Engineer: One arginine stands out at this site: it sits at the start of a target helix, where the binder meets both its backbone and its side chain. The target is a bacterial AraC family transcriptional regulator, and the design is an 89-residue minibinder.

The target sequence is: MGHSEDELWQAVINCDERLDGEFFYGVKTVGVYCRPSCKSRTPLRKNVHYFKTRPEAEKAGFRPCKRCRPDLFDYDPMLKIASQTKALIDDYYRERERLKEEMKHLGVSANHLSVIFKRHYGVPPKDYLNQKRIESAKKLLAETALPIIEIAEDIGFDSLSAFYGFFRRQTGTTPNSYRREHRTAKKATEEHVS

The starting binder, our first reference, is: YSALERDMAWYERTKARFAEEMRGSPAEEQLKRLYARYDRAVAAAKSRAEKRAAIRRRNWKLDRFVRRYRYAQSRARGGSDDEEEEDDF

Predicted complex (target, then binder):
Amino acid sequence: MGHSEDELWQAVINCDERLDGEFFYGVKTVGVYCRPSCKSRTPLRKNVHYFKTRPEAEKAGFRPCKRCRPDLFDYDPMLKIASQTKALIDDYYRERERLKEEMKHLGVSANHLSVIFKRHYGVPPKDYLNQKRIESAKKLLAETALPIIEIAEDIGFDSLSAFYGFFRRQTGTTPNSYRREHRTAKKATEEHVS
Amino acid sequence: YSALERDMAWYERTKARFAEEMRGSPAEEQLKRLYARYDRAVAAAKSRAEKRAAIRRRNWKLDRFVRRYRYAQSRARGGSDDEEEEDDF
């Protein structure tokens, strides 16, 4: 195991699905083994055994939990990498250096990651990232009066020029034109077309 | 680990790593002012929600500072203009 027992125990009590496939835990009093994300009642720590693999748990005499069905869990390392990539993009699409660092820690090349992610989600990670960025930009343009440069910065662009190029590629129009056509708040007094 | 714990750890790790990168740089004082401002905002937060938001904003500000600094360093070394931001995916 690459984790201390305290870390494994924290994963169990938090039902941490990010560690599914990393280990399994057996509950001695019941004789079942579970994956970390199991939603069953938290066992007493003293009654828990840890296993790296399902065969190890079964060899030790534990049977699969009926609630989390670790025996039916189709652990696929590639699926895990794909889901982790999606979670990183969801969390850090505004934070380019952070996202770059976190992606590097996945341990696969960018080309390999692209193949894996596209297989599981239907689009490359870059397209998914751009989708998150454009959706956020459209929302801010329609729902706020924030200056366009602030919107560009908020979603991780370093320059207004880069943002305008990105926005036009994604939508076919400019941020100003988009805002003008899609403002959701009514203007009280002043109307003008530019 | 929780999202909050990961964000706090990233800040400390990045702060330490970037301190070495910035040593002797004219931007070093600007970075110290950034830390002072946003550390103070985190300390002044009155609720858990406010503190979490302040920590996220501090991380975002540091992330942006690192990007701008590295972009400027690339330009100073004679790198070509790069008007598109591409991630290595």

Analyst: That arginine is the target's Arg96. Every structure and effect here is computed, with no laboratory measurement behind it. Edited residues always belong to the binder, and the partners they touch to the target.

Engineer: Binder Arg13 pairs with target Glu101, Asp63 hydrogen-bonds to the backbone of Arg96, Glu97 and Arg98, and Arg64 pairs with Glu153. Do Arg13Lys, Asp63Ser and Arg64Gly together make the association less stable?

Analyst: Yes, it is predicted to be far less stable, and the variant has no reliable placement. Losing charged contacts is a plausible cause, but the three edits cannot be separated here.

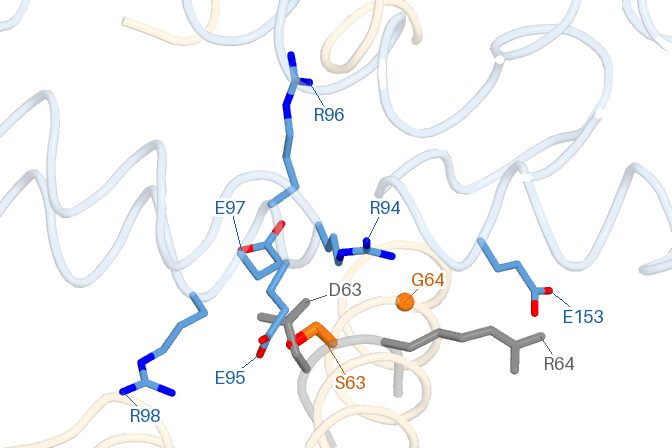
Asp63Ser and Arg64Gly are shown near target Arg94 to Arg98 and Glu153, with old side chains gray, new ones orange and target residues blue. In every panel, a dashed line is a polar contact in that particular model; the text follows the consensus of the predictions, so the two can differ.

Engineer: Consider Asp63Arg alone, replacing that backbone-binding aspartate. Does it raise, lower, or preserve binding?

Analyst: It lowers predicted binding sharply, leaving no dependable pose. The first turn of a helix exposes backbone NH groups that suit a carboxylate, so a long, positive arginine is probably a poor match.

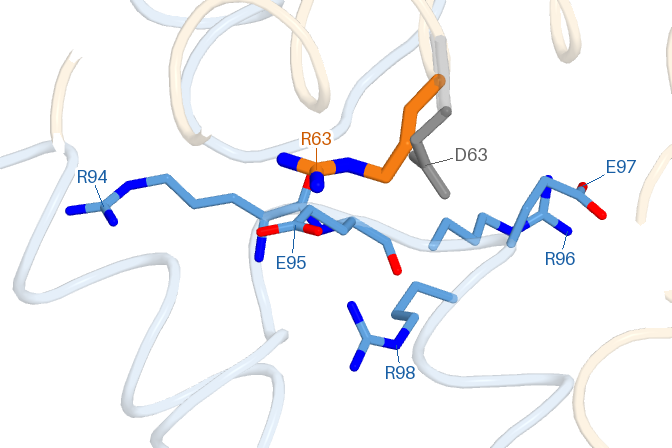
Asp63Arg is laid onto the reference pose beside target Arg94 to Arg98.

Engineer: Binder Arg6 lies near target Arg18, Trp10 touches Arg98 and Glu101, and Phe89 nestles among Leu99, Met103, Pro125, Lys126 and Leu129. Do Arg6Glu, Trp10Lys and Phe89Tyr make a better binder?

Analyst: No, a far worse one in the prediction, with no trustworthy pose. Lysine beside target Arg98, or a hydroxyl in a greasy pocket, could each be costly.

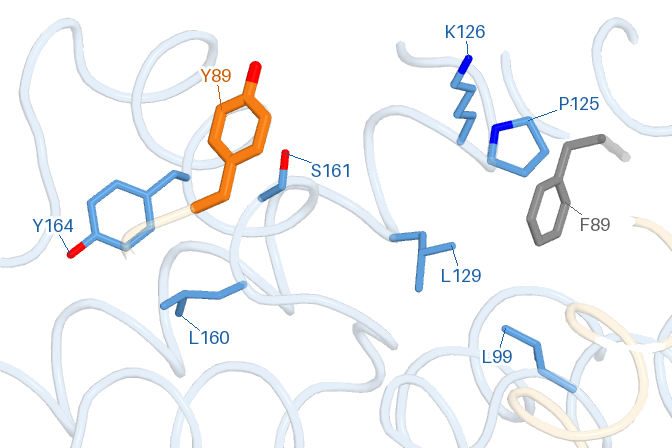
Phe89Tyr is overlaid on the reference pose among target Leu99, Pro125, Lys126 and Leu129.

Engineer: Besides bonding to the backbone, Asp63 rests against target Glu95 and Glu97. Explain briefly how Asp63Ala changes binding.

Analyst: It severely erodes modelled binding, and no clear arrangement emerges. Alanine adds neither bulk nor positive charge, which suggests that losing the aspartate's contacts is damaging enough.

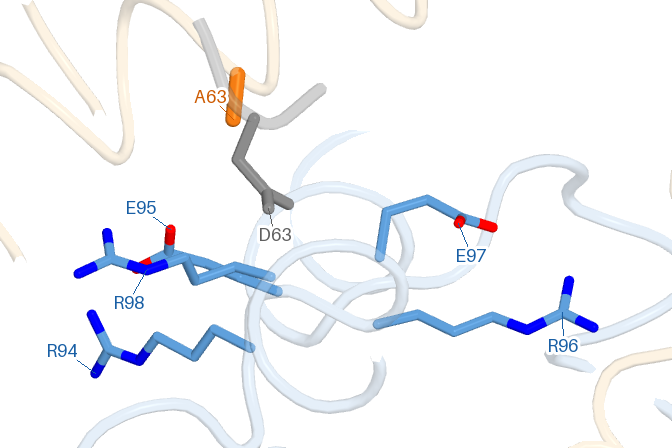
Asp63Ala appears beside target Arg94 to Arg98.

Engineer: Binder Tyr1 grazes target Arg18, Arg6 sits near that same residue, and Trp10 lies against Arg98 while hydrogen-bonding to Glu101. What's the verdict on Tyr1Trp, Arg6Tyr and Trp10Glu?

Analyst: Unfavourable, with much weaker predicted binding and no settled pose. Both variants that replace Trp10 fare badly, hinting that its broad ring matters, although both also change binder Arg6 and another position.

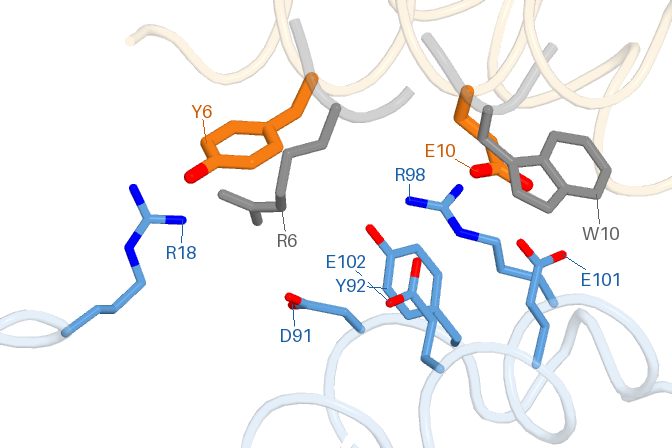
Trp10Glu and Arg6Tyr are laid onto the reference pose near target Arg18, Asp91, Arg98 and Glu101.

Engineer: Binder Phe18 has no consistent contact with the target. Does Phe18Tyr make the association less stable?

Analyst: No, the computed association becomes far more stable, and this variant is now the reference. Tyr18 hydrogen-bonds to target Glu101, so the added hydroxyl probably gives the ring a useful polar reach. Binder Trp10 and Arg13 give up their bonds to Glu101 while Arg70 gains one, and binder Trp60 adds a hydrogen bond to the backbone of Asp154.

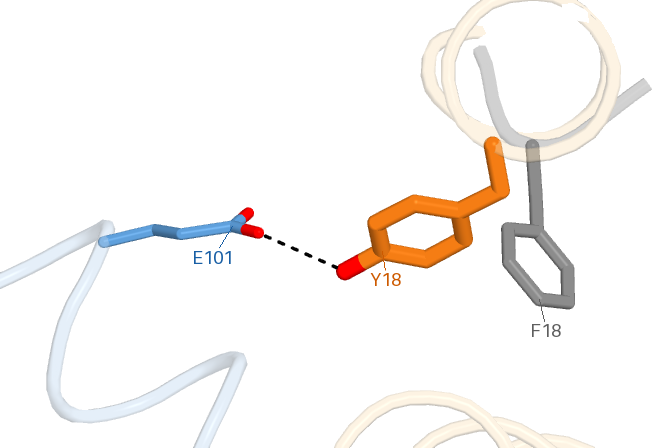
Phe18Tyr is shown with target Glu101.

Engineer: Binder Arg64 pairs with target Glu153, Glu85 touches Arg96 and Phe157, and Phe89 occupies its hydrophobic pocket. Consider Arg64Leu, Glu85Lys and Phe89Tyr. Do they raise, lower, or preserve binding?

Analyst: They lower predicted binding greatly. Leu64 rests on target Asp158, Lys85 finds no lasting partner, and Tyr89 keeps only Met103 and Pro125. Lost salt bridges and a poorer pocket fit may both contribute.

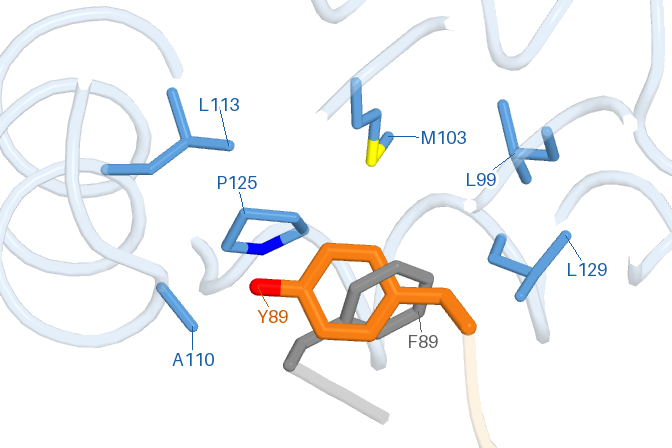
Phe89Tyr is shown near target Leu99, Met103, Pro125 and Leu129, with the old binder laid onto the new pose.

Engineer: Binder Trp60 lies across target Arg94, Glu153 and Asp154, Asp63 holds the helix backbone, and Arg67 touches Arg96, Glu97, Gly156 and Asp158. Do Trp60Arg, Asp63Arg and Arg67Ile make a better binder?

Analyst: No, a much worse one is predicted, without a credible pose. Asp63Arg is very damaging alone, so this says little about the other two edits.

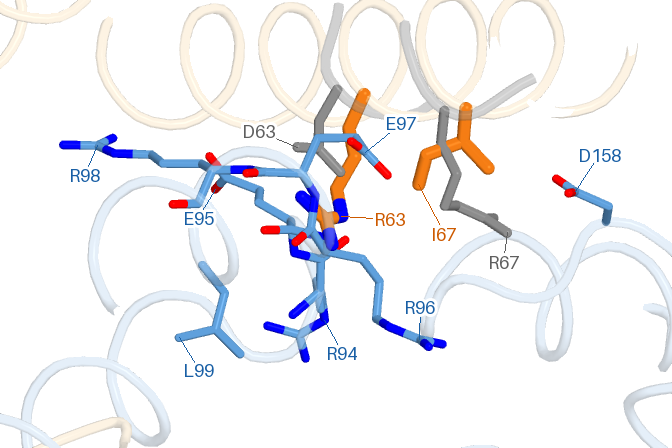
Asp63Arg and Arg67Ile are overlaid on the reference pose near target Arg94 to Leu99 and Asp158.

Engineer: Binder Asp87 now leans on target Lys126. How does Asp87Phe change binding?

Analyst: It leaves expected binding about as is, and is not kept. Phe87 reaches target Met103, Ala110 and Leu113, but the pose shifts and binder Phe89 leaves Pro125 and Lys126. The new packing may simply offset what is lost.

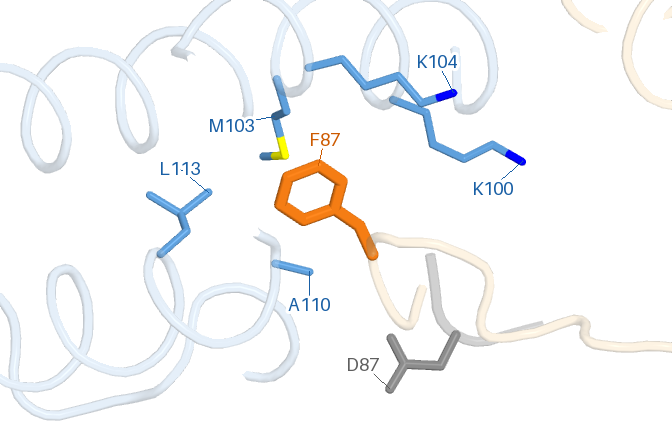
Asp87Phe is shown near target Met103, Ala110 and Leu113, with the old binder laid onto the new pose.

Engineer: Binder Arg64 both lies against target Glu153 and forms a salt bridge with it. What's the verdict on Arg64Lys?

Analyst: Unfavourable, with weaker modelled binding. Lys64 keeps the salt bridge but loses the packing, and binder Tyr18 and Trp60 lose hydrogen bonds. Charge alone seems insufficient, perhaps because lysine lacks arginine's broad, flat tip.

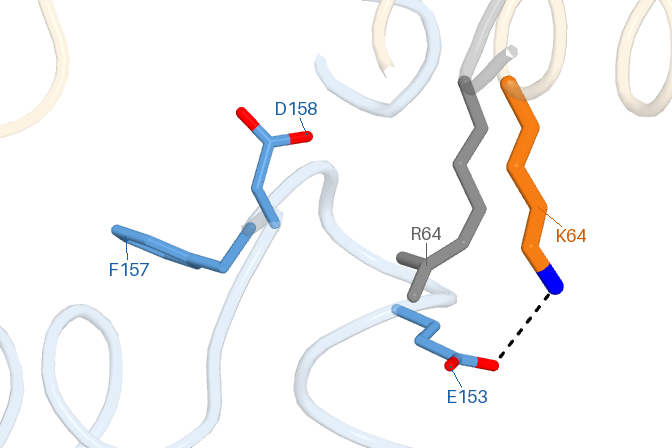
Arg64Lys appears with target Glu153, Phe157 and Asp158.

Engineer: Binder Arg67 lies along target Arg96 and Glu97, bonds to the Gly156 backbone and pairs with Asp158. Does Arg67Gly make the association less stable?

Analyst: No, it is predicted to become more stable, so Arg67Gly joins Phe18Tyr in the reference. Gly67 hardly reaches the target, but binder Arg64 now bonds to the Gly156 backbone, giving up its salt bridge to Glu153. Removing one arginine may let its neighbour settle better, even though binder Tyr18 and Trp60 lose hydrogen bonds.

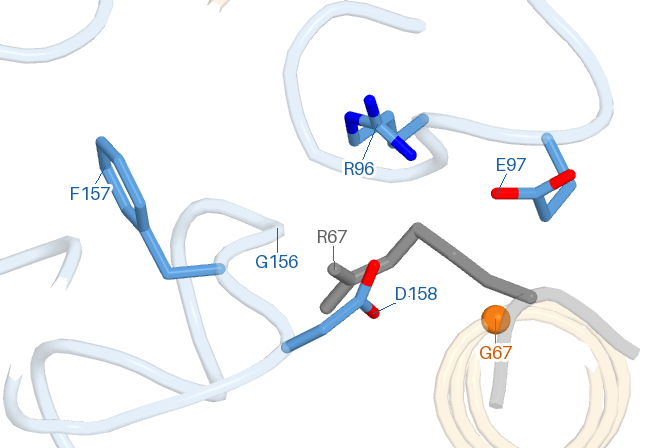
Arg67Gly is shown near target Arg96, Glu97, Gly156 and Asp158.

Engineer: Consider Ser74Arg, where the serine has no regular target partner. Does it raise, lower, or preserve binding?

Analyst: It roughly preserves computed binding, and the reference stands. Arg74 ends up near target Lys100, a like charge that presumably offers it nothing.

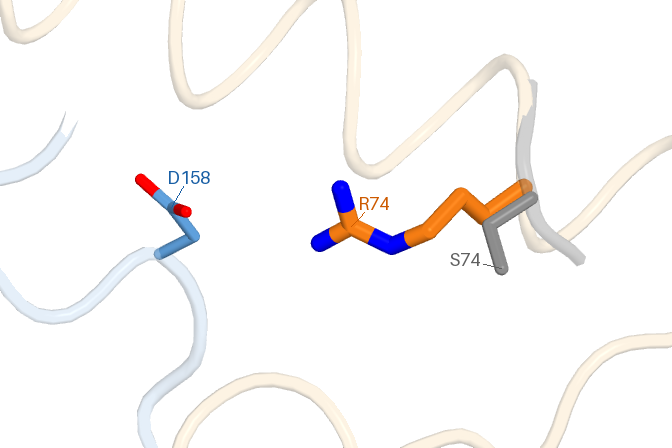
Ser74Arg is shown with target Asp158.

Engineer: Binder Arg6, Arg17 and Asp87 form salt bridges with target Asp91, Glu101 and Arg96, respectively. Do Arg6Tyr, Arg17Tyr and Asp87Tyr make a better binder?

Analyst: No, the prediction is a far worse one, with its placement uncertain. Neutral tyrosines cannot reproduce those charge pairs, a likely cause, though no single edit can be blamed.

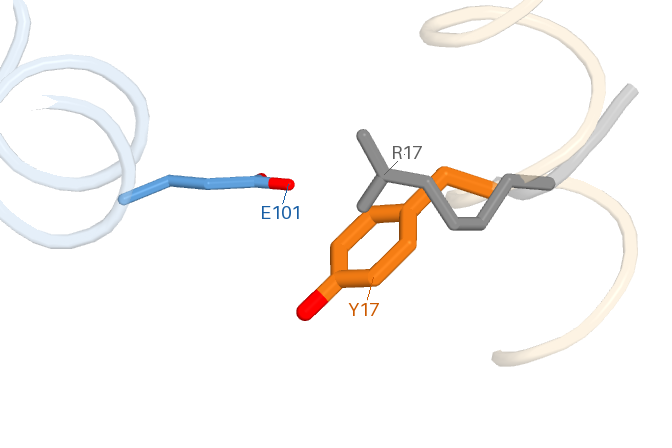
Arg17Tyr is laid onto the reference pose beside target Glu101.

Engineer: Binder Tyr18 now only brushes target Glu101, Trp60 covers Arg94, Glu153 and Asp154, and Tyr71 rests on Asp158 and Ser159. Explain how Tyr18Trp, Trp60Arg and Tyr71Arg change binding.

Analyst: They erode predicted binding. Trp18 still just skims target Glu101, Arg60 pairs with Asp154, and Arg71 pairs with Glu97 and Asp158 but approaches positive Arg96 and Lys100. Binder Arg64 loses Gly156 and Asp158. The new salt bridges apparently fail to repay that loss and the missing aromatic packing.

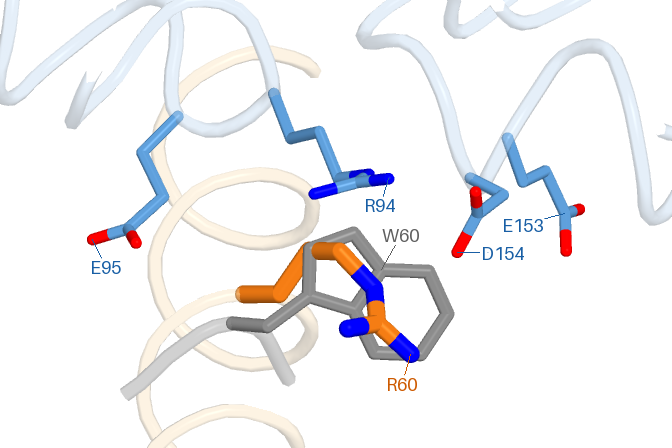
Trp60Arg appears among target Arg94, Glu95, Glu153 and Asp154.

Engineer: Binder Ile55 and Ser74 have no persistent target contacts, while Arg56 bonds to the Asp91 backbone and pairs with Glu95, close to Arg98. What's the verdict on Ile55Val, Arg56Lys and Ser74Arg?

Analyst: Favourable: modelled binding improves, and all three enter the reference. Val55 and Lys56 make no lasting contact, Arg74 sits near target Lys100, and binder Tyr18 regains its bond to Glu101. Ser74Arg alone is neutral, which points to the other edits or the combination. Less repulsion from target Arg98 is possible, but the contacts do not clearly explain the gain.

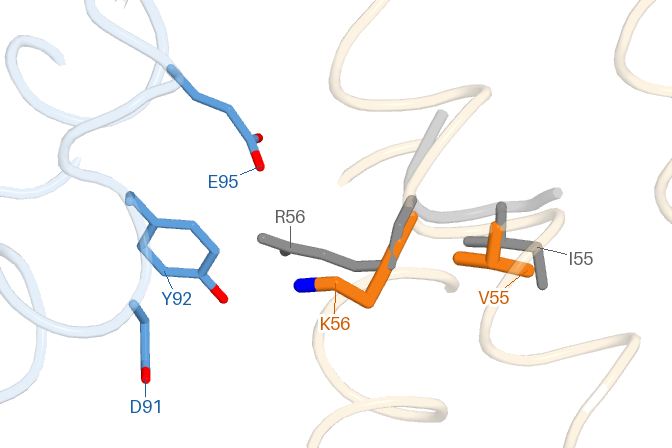
Arg56Lys and Ile55Val are shown near target Asp91, Tyr92 and Glu95.

Engineer: Binder Asp63 still holds the backbone of target Arg96, Glu97 and Arg98. Does Asp63Glu make the association less stable?

Analyst: Yes, far less stable by prediction. Glu63 keeps those hydrogen bonds, but its charge comes close to target Glu95, and binder Arg64 loses Gly156. The extra methylene probably disturbs the surrounding fit, so length seems to matter as well as charge.

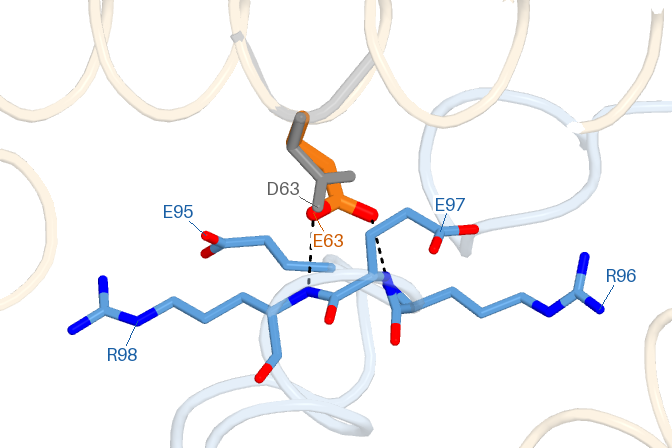
Asp63Glu is shown beside target Glu95 to Arg98, with the old binder laid onto the new pose.

Engineer: Binder Asp7 bonds to target Tyr92 and Arg98, Glu85 to Lys126 and Arg169, and Phe89 sits against Met103, Pro125, Lys126 and Leu129. Consider Asp7Phe, Glu85Trp and Phe89Ser. Do they raise, lower, or preserve binding?

Analyst: They lower expected binding steeply, and the pose moves. Phe7 scarcely meets target Tyr92 and Arg98, Trp85 lies on Arg96 and Arg133, and Ser89 merely grazes Ala110. Removing two acids and the pocket's ring plausibly adds up to the loss.

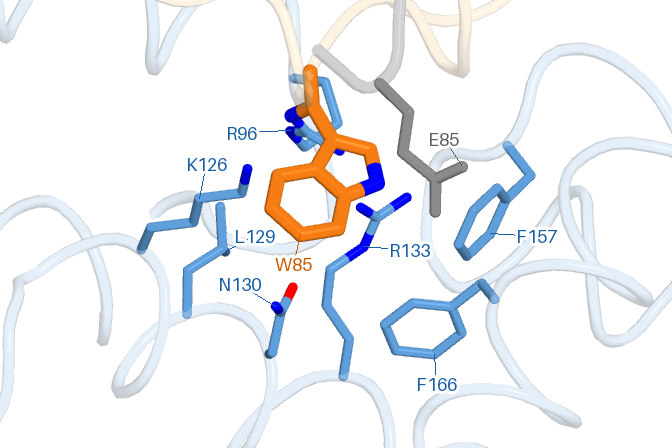
Glu85Trp appears among target Arg96, Lys126, Arg133 and Phe157.

Engineer: Which design comes out best overall?

Analyst: The one carrying Phe18Tyr, Ile55Val, Arg56Lys, Arg67Gly and Ser74Arg. It is predicted to bind far better than the start, with a confidently modelled interface.

Its sequence is: YSALERDMAWYERTKARYAEEMRGSPAEEQLKRLYARYDRAVAAAKSRAEKRAAVKRRNWKLDRFVGRYRYAQRRARGGSDDEEEEDDF

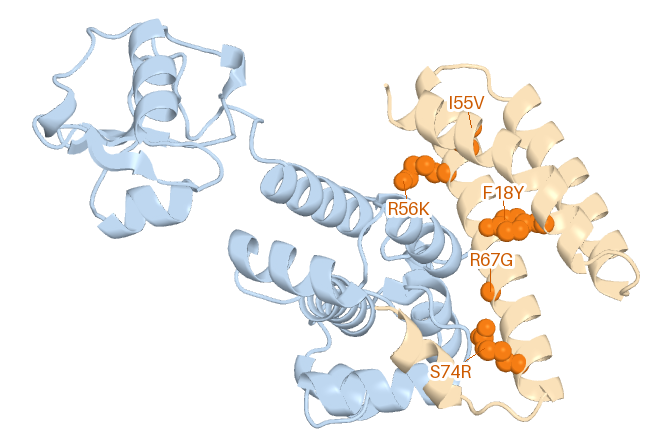
The whole final complex shows the target in pale blue and the binder in pale orange, with side chains that differ from the start as orange spheres.

Engineer: What does this target want from a binder?

Analyst: Most clearly, the predictions favour aspartate at binder position 63, facing the backbone of target Arg96 to Arg98. They also favour tyrosine at 18 to reach target Glu101, and arginine at 64 beside the target's Gly156 to Asp158 loop, with glycine at 67 apparently leaving it room.

Evidence from combined edits is less direct, but it supports the binder's Trp10 against target Arg98, Trp60 across Arg94, Glu153 and Asp154, and Phe89 in the pocket around Met103 and Leu129. It also supports complementary charges: binder Arg6, Asp7 and Arg17 facing target Asp91, Arg98 and Glu101, and an acidic tail near target Arg96, Arg133 and Arg169.

The predictions argue against replacing binder Asp63, even with glutamate, against lysine at 64, and against stripping several aromatic or charged contacts at once. An added salt bridge is no guarantee of improvement if neighbouring contacts are lost along the way.